Client: The target is a bacterial JAB domain-containing protein: MEGLVFRRANDTRVKVDTLALEQMIAFRQVTARHPEGGGVLLGRFLVDCDDVVVDEVTVPMPGDRQRRLAFYRSRMPHQRIIDIRWRESQGTCQYLGEWHTHPESRPTPSCVDLTDWRRRLREDHFASRSILFLIVGIHEVRGWEGFRHSLEIHSLRQG

The starting nanobody, numbered sequentially, is: DVQLVESGGGLVQAGGSLRLSCAASGFALSSYVMYWGRQAPGKGREWVSGITGYGGTTAYASSVKGRFTISRDNAKNTLYLQMNNLKPEDTALYYCARLDFTGGILTDYWGQGTQVTVSS

Backbone model:
Amino acid sequence: MEGLVFRRANDTRVKVDTLALEQMIAFRQVTARHPEGGGVLLGRFLVDCDDVVVDEVTVPMPGDRQRRLAFYRSRMPHQRIIDIRWRESQGTCQYLGEWHTHPESRPTPSCVDLTDWRRRLREDHFASRSILFLIVGIHEVRGWEGFRHSLEIHSLRQG
Amino acid sequence: DVQLVESGGGLVQAGGSLRLSCAASGFALSSYVMYWGRQAPGKGREWVSGITGYGGTTAYASSVKGRFTISRDNAKNTLYLQMNNLKPEDTALYYCARLDFTGGILTDYWGQGTQVTVSS
Repeated sequence: MEGLVFRRANDTRVKVDTLALEQMIAFRQVTARHPEGGGVLLGRFLVDCDDVVVDEVTVPMPGDRQRRLAFYRSRMPHQRIIDIRWRESQGTCQYLGEWHTHPESRPTPSCVDLTDWRRRLREDHFASRSILFLIVGIHEVRGWEGFRHSLEIHSLRQG
Repeated sequence: DVQLVESGGGLVQAGGSLRLSCAASGFALSSYVMYWGRQAPGKGREWVSGITGYGGTTAYASSVKGRFTISRDNAKNTLYLQMNNLKPEDTALYYCARLDFTGGILTDYWGQGTQVTVSS
């Protein structure tokens, strides 16, 4: 399976590792009745460039609410994983953003998605100036980047 | 050539068990996301369970969680679905599928399926 590469607004890359991609697409909403999946994106910034590598994700866990049109992750179980991976990696594996699924061919964020994304940009604590958002559709995986200070959300380009 | 051949279907009483097999040829199961789907008469296709290629992460539809178990044997290049506590509503044509990701596009390859009929 090929990995997934996006280009950011500043023309650096977001590289989604094959393992992380496989875990997300395993929850793909193949039919309209399939519950929405989701989780957090974990990984690192590369030292020699501003490229970002997403090499780990969390997946739906007990306590998460999976609805046909919404995914509500429980904070504590996912935060526990973020903390463990940060410690085990000696600070190199960090929170990069969120992912979830849509039961549509080419996914587009809903009003609920955009509201949640802006809330995270305003209120959540994270190290970077931006958060990545991935949506897994039936036929495509699309990405966005939201910026903390401007609250702007830009689509990522594949490439 | 890529082939997926399902087997192990049949007629079973409610509360019984079956194990479905999907023999893959032309590719290694461990390199792809694989899943089971089913199609009952009068209903659309339903995703049942999936498994990642690397790492073996599994996922289940809520209707089968706790009753069905997806697994694979990489040495036999075979995907399995263990179905326990079967109900009449589990009656369907069951198929396995390989999920491809190429050129930014997700594409499904399906087998022909194996019939499961659960009598009350």

Consultant: All structures and outcomes here are computed predictions, with no measurements behind them.

Client: The binder's Val33, in CDR1, rests against target Glu22, Ile25 and Ala26. Is the V33F variant predicted to bind more strongly?

Consultant: No, it is predicted to bind more weakly, and it has no reliable pose. A phenyl ring is probably too bulky for this spot against the target helix. The starting sequence remains the working design.

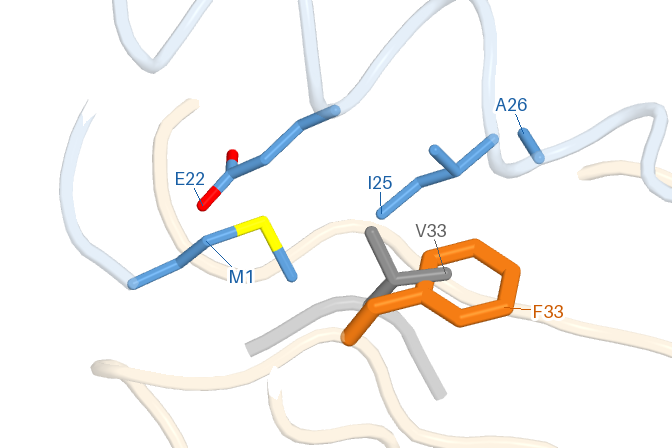
V33F is shown with the old side chain gray, the new one orange, and target Met1, Glu22, Ile25 and Ala26 blue. In every panel, a dashed line is a polar contact in that particular model; a bond that most other predictions lack is treated as absent in the text.

Client: In CDR3, Leu99 touches target Ile25 and Arg28, while Leu106 touches target Ile25, Ile138 and His139 and pairs backbones with that histidine. With L99F and L106A, would binding remain the same?

Consultant: No, predicted binding decreases, and the placement becomes uncertain. Phenylalanine may crowd the helix or alanine may leave a gap, but their effects cannot be separated.

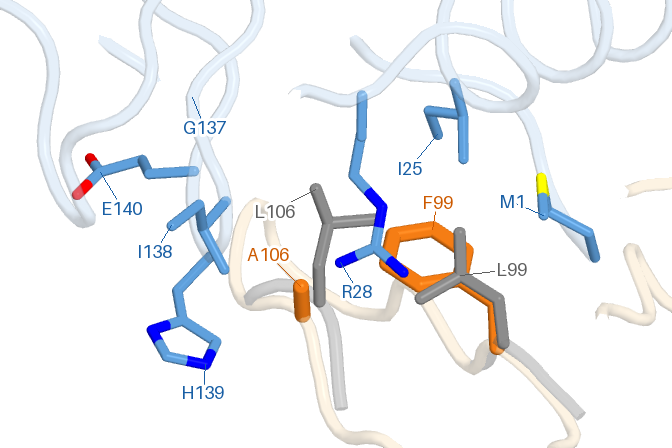
L99F and L106A appear with target Ile25, Arg28, Ile138 and His139.

Client: Thr102 in CDR3 only grazes target Glu2. Is T102R harmful or helpful to the complex?

Consultant: Helpful, by prediction, so it enters the working design. Arg102 lies against target Glu2, and binder Phe101 gains packing and a backbone hydrogen bond with the same glutamate. A long, positive side chain plausibly suits this acidic spot and steadies the neighbouring backbone.

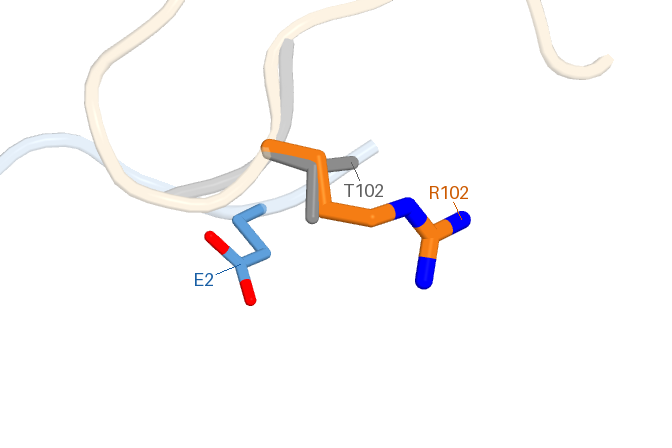
T102R is shown beside target Glu2.

Client: Ser31 in CDR1 lightly brushes target Met1 and Glu22. Summarise the binding consequence of S31L.

Consultant: Greatly reduced binding is predicted, with no dependable pose. Serine's faint contacts do not explain so large a loss.

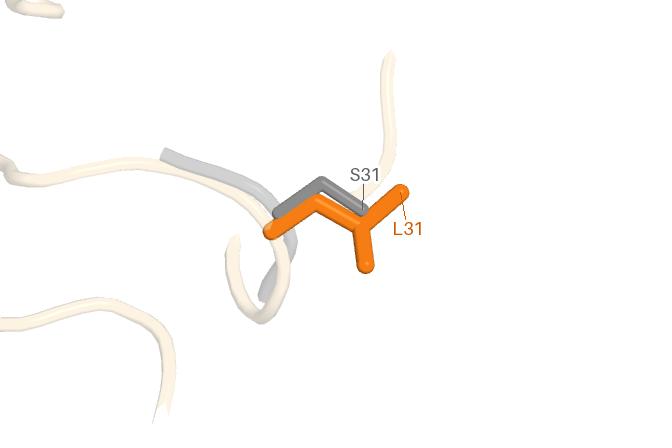
S31L is shown with no target residue near enough to draw.

Client: Binder Leu106 spans target Ile25, Ile138 and His139. Should I expect L106V to boost binding?

Consultant: No, expect a steep decline. The variant finds no convincing position on the target. Valine is also hydrophobic, but it is shorter and branches next to the backbone, so it may fail to bridge the target's helix and loop.

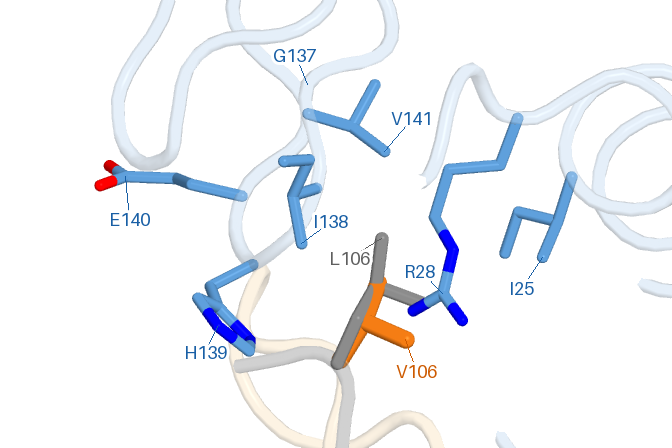
L106V appears with target Ile25, Ile138, His139 and Glu140.

Client: Binder Phe101 contacts target Met1, Glu2, Leu4 and Leu21, with a backbone bond to that Glu2. Is F101L predicted to bind more strongly?

Consultant: No, the prediction is comparable, so Phe101 stays. Leucine keeps only target Leu21, and binder Gly103 loses its bond to target Glu2. Meanwhile, target Val141 gains a backbone bond with binder Gly104 and packing with binder Leu106, which may offset those losses.

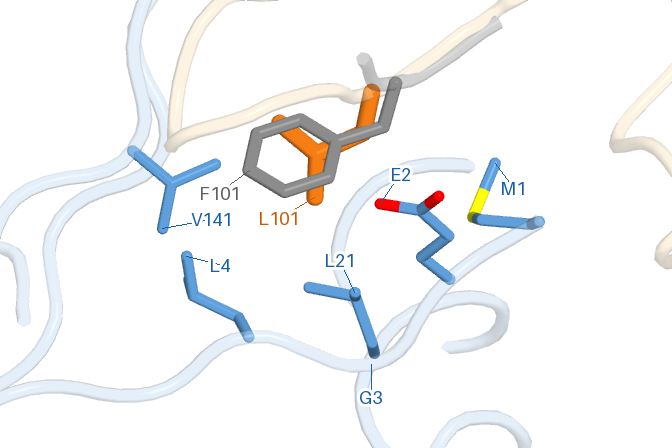
F101L is shown with target Met1, Glu2, Leu4, Leu21 and Val141.

Client: Back to binder Val33, against target Glu22, Ile25 and Ala26. If V33Y were the only difference from the working design, would binding remain the same?

Consultant: No, modelled binding falls sharply, and no trustworthy pose emerges. As with phenylalanine, the likely trouble is too little room for a ring.

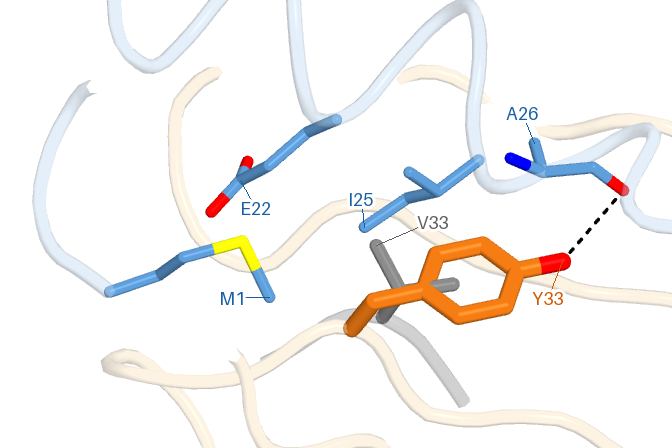
V33Y appears beside target Glu22, Ile25 and Ala26.

Client: Binder Ile105 leans on target Glu140, and binder Leu106 on target Ile25, Ile138 and His139. Is I105E with L106T harmful or helpful?

Consultant: Very harmful in the prediction, which leaves the pose unresolved. The new glutamate might repel target Glu140, while threonine shares the short, branched shape of the valine that fares poorly at 106. Either swap could be responsible.

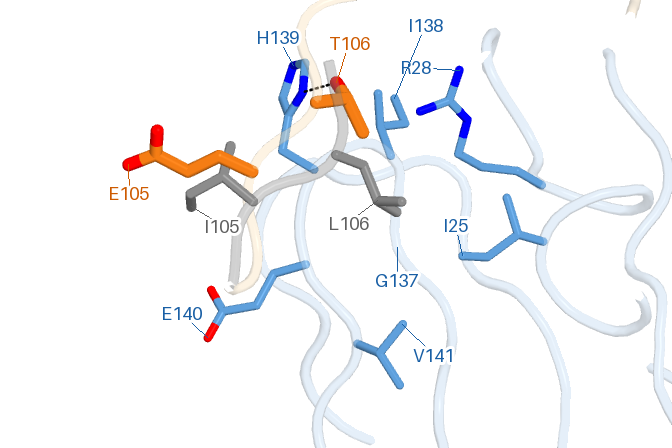
I105E and L106T are shown with target Ile25, His139 and Glu140.

Client: In CDR2, Tyr54 touches target Leu19 and bonds through its backbone to target Glu22, while Thr57 hydrogen-bonds to target Gln23. What is the consequence of Y54D with T57R?

Consultant: Much weaker predicted binding, without a settled pose. Aspartate may be unwelcome near target Glu22, and arginine may be too long to keep threonine's bond. Neither idea is tested alone.

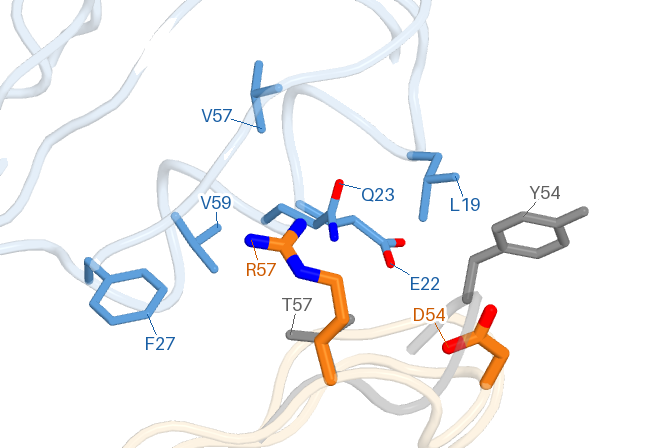
Y54D and T57R are laid onto the earlier design's pose beside target Leu19, Glu22, Gln23 and Phe27.

Client: Binder Gly53 and Gly103 make backbone hydrogen bonds to target Glu22 and Glu2, respectively. Should I expect a boost from G53Y with G103T?

Consultant: No, expect a large drop, with no clear binding position. Glycine fits tight spaces and allows unusual backbone angles, so either replacement could crowd the interface or distort its loop.

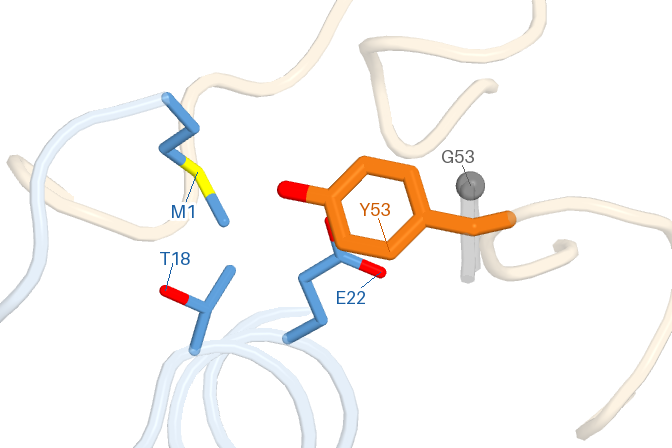
G53Y is laid onto the earlier design's pose near target Met1, Thr18 and Glu22.

Client: V33T puts a similarly sized residue where binder Val33 meets target Glu22, Ile25 and Ala26. Is it predicted to bind more strongly?

Consultant: No, the prediction is weaker binding. Thr33 merely skims target Met1, Glu22 and Ile25. Trading a methyl for a hydroxyl seems to loosen the packing. Together with the aromatic swaps, this suggests the position needs something both compact and nonpolar.

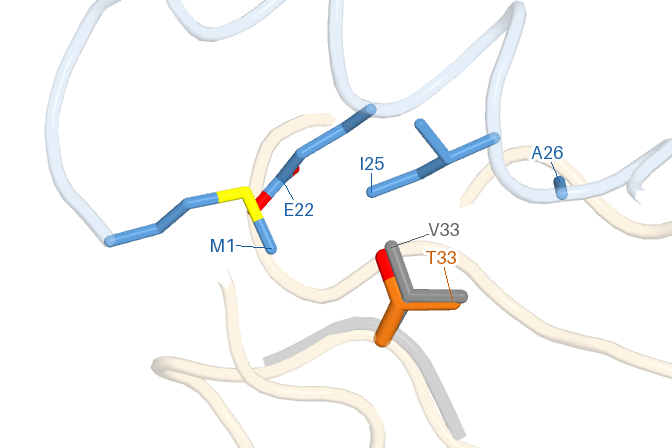
V33T is shown with target Met1, Glu22, Ile25 and Ala26.

Client: Binder Gly53 bonds to target Glu22, and binder Phe101 sits among target Met1, Glu2, Leu4 and Leu21. With G53S and F101Y, would binding remain the same?

Consultant: No, predicted binding increases greatly, and both swaps join T102R in the working design. Ser53 keeps the backbone bond and adds a side-chain hydrogen bond to target Glu22. Tyr101 keeps its backbone pairing, lies against target Glu2, Gly3, Leu4 and Leu21, and hydrogen-bonds to target Gln158.

Binder Arg102 also gains a salt bridge to target Glu2, although binder Tyr54 loses its bond to target Glu22 and binder Ile105 its packing on target Glu140. Each added hydroxyl finds a polar partner, which may explain the gain, but neither swap can take the credit alone.

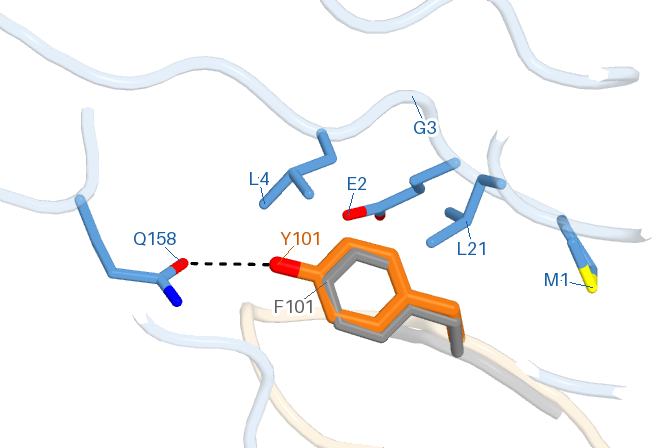
F101Y appears with target Glu2, Gly3, Leu4, Leu21 and Gln158.

Client: Binder Tyr101 now links the target's N-terminal residues, Leu21 and Gln158. Is Y101R harmful or helpful?

Consultant: It is predicted to be very harmful. Arg101 touches target Met1 and Leu21 and bonds to the backbone of target Glu2, but gives up target Gly3, Leu4 and Gln158. Binder Val33 also loses target Ile25 and Ala26. New bonds from binder Gly104 to target Val141 and Gln158 do not make up for this. A flexible, charged side chain probably fits this largely nonpolar patch poorly.

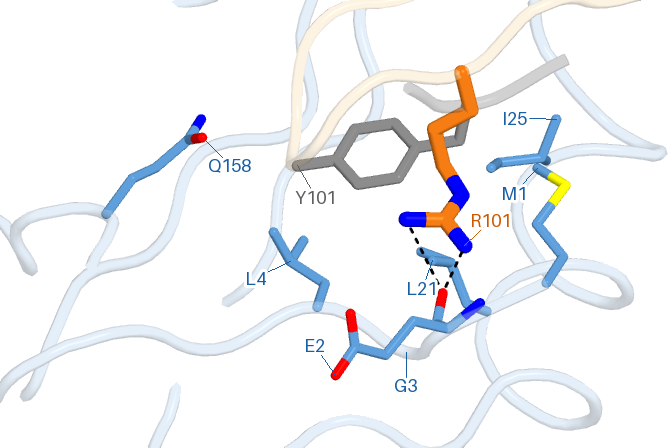
Y101R is shown with target Met1, Glu2, Leu4, Leu21 and Gln158.

Client: Binder Leu106 still contacts target Ile25, Ile138 and His139. Summarise the consequence of L106Y.

Consultant: Severely reduced binding is predicted, and the variant cannot be placed reliably. Tyrosine may be too large where valine seems too short, suggesting a site that is particular about shape.

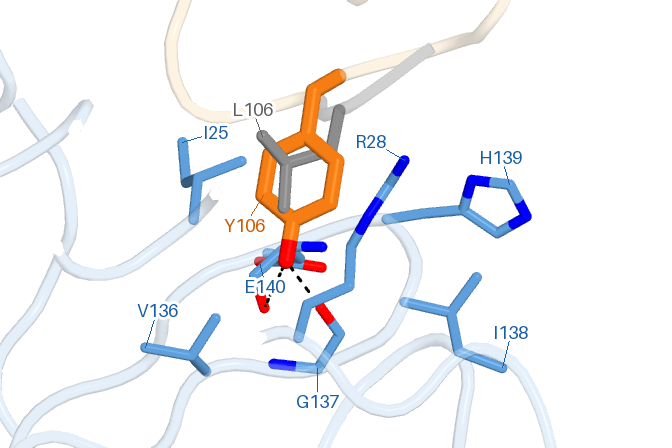
L106Y appears with target Ile25, Arg28, Ile138 and His139.

Client: Binder Tyr54 no longer has a steady contact with the target. Should I expect Y54N to boost binding?

Consultant: Yes, a boost is predicted, and the working design takes it on. Asn54 only brushes target Leu19, while binder Thr57 shifts its packing from target Phe27 to Gln23. Shedding an idle ring may help CDR2 settle, though the contacts offer no clear explanation.

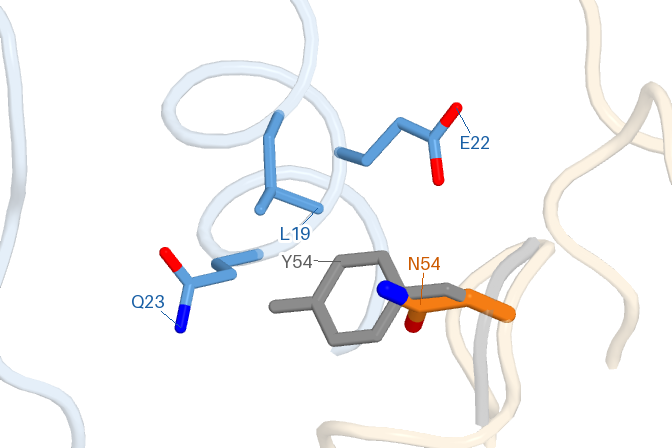
Y54N is shown near target Leu19, Glu22 and Gln23.

Client: Binder Leu99 rests on target Ile25 and Arg28, and binder Leu106 on target Ile25 and His139. Is L99G with L106M predicted to bind more strongly?

Consultant: No, it is predicted to bind more weakly. Met106 keeps leucine's contacts and backbone bond, and also reaches target Arg28, Glu140 and Val141. However, Gly99 scarcely meets target Met1 and Arg28, and binder Tyr101 loses its bond to target Gln158. Removing the side chain at 99 may cost more than methionine adds, though neither swap is isolated.

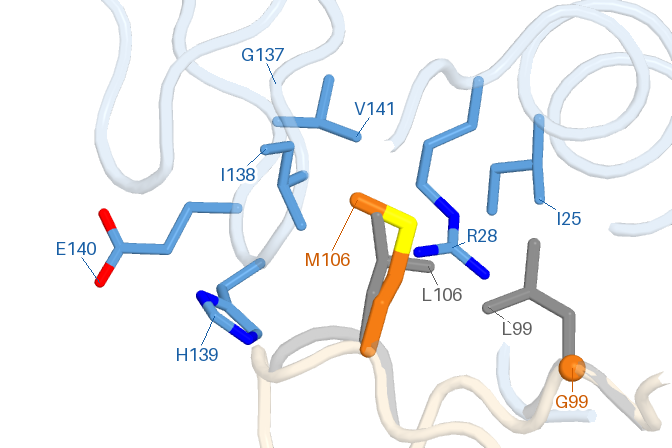
L99G and L106M appear with target Ile25, Arg28, His139, Glu140 and Val141.

Client: Gly50 in CDR2 makes glancing contact with target Ala26. If G50S were the only difference, would binding remain the same?

Consultant: Yes, predicted binding is about the same, so Gly50 stays. Ser50 presses against target Ala26 and bonds to its backbone. However, binder Tyr35 loses its bond to target Arg28, and binder Trp47 trades target Phe27 and Glu36 for His34. The gains and losses seem to cancel.

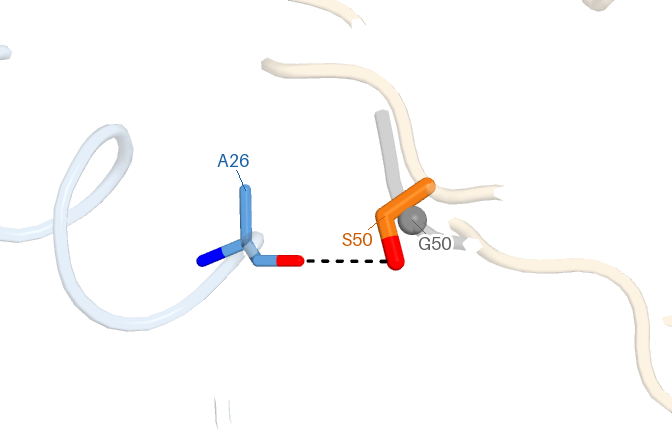
G50S is shown beside target Ala26.

Client: Which design comes out best overall?

Consultant: The one carrying G53S, Y54N, F101Y and T102R, which has a confidently modelled interface and is predicted to bind far better than the start: DVQLVESGGGLVQAGGSLRLSCAASGFALSSYVMYWGRQAPGKGREWVSGITSNGGTTAYASSVKGRFTISRDNAKNTLYLQMNNLKPEDTALYYCARLDYRGGILTDYWGQGTQVTVSS

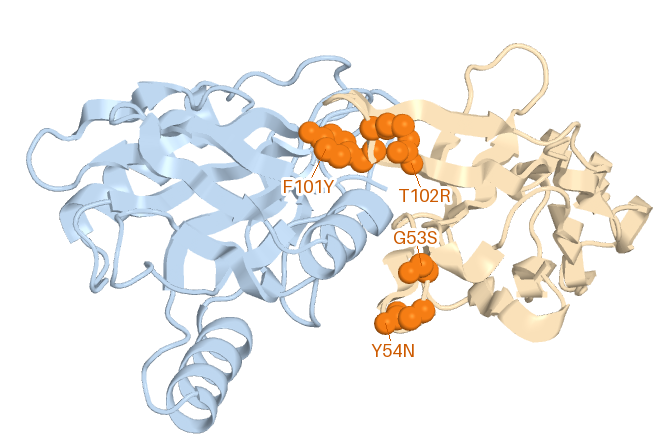
The whole final complex shows the target pale blue, the binder pale orange, and side chains that differ from the start as orange spheres.

Client: What does this target want from a binder?

Consultant: The predictions favor closely fitted nonpolar side chains around target Ile25: a compact valine at binder position 33 and leucines at 99 and 106, the last also pairing backbones with target His139. The evidence for Leu99 comes only from paired swaps.

At the target's N-terminus, they favor an uncharged, largely hydrophobic residue at binder position 101, and arginine at 102 facing target Glu2. Tyr101, reaching target Gln158, does best in combination with Ser53, which bonds to target Glu22. In that setting, asparagine outperforms tyrosine at binder position 54. Binder Tyr35, Trp47 and Asp108 also hold target Arg28, though no swap tests them.

The predictions argue against aromatic rings or threonine at binder position 33, leucine at 31, arginine at 101, and valine or tyrosine at 106. They favor adding polar contacts where the existing nonpolar fit and its neighbouring bonds largely survive.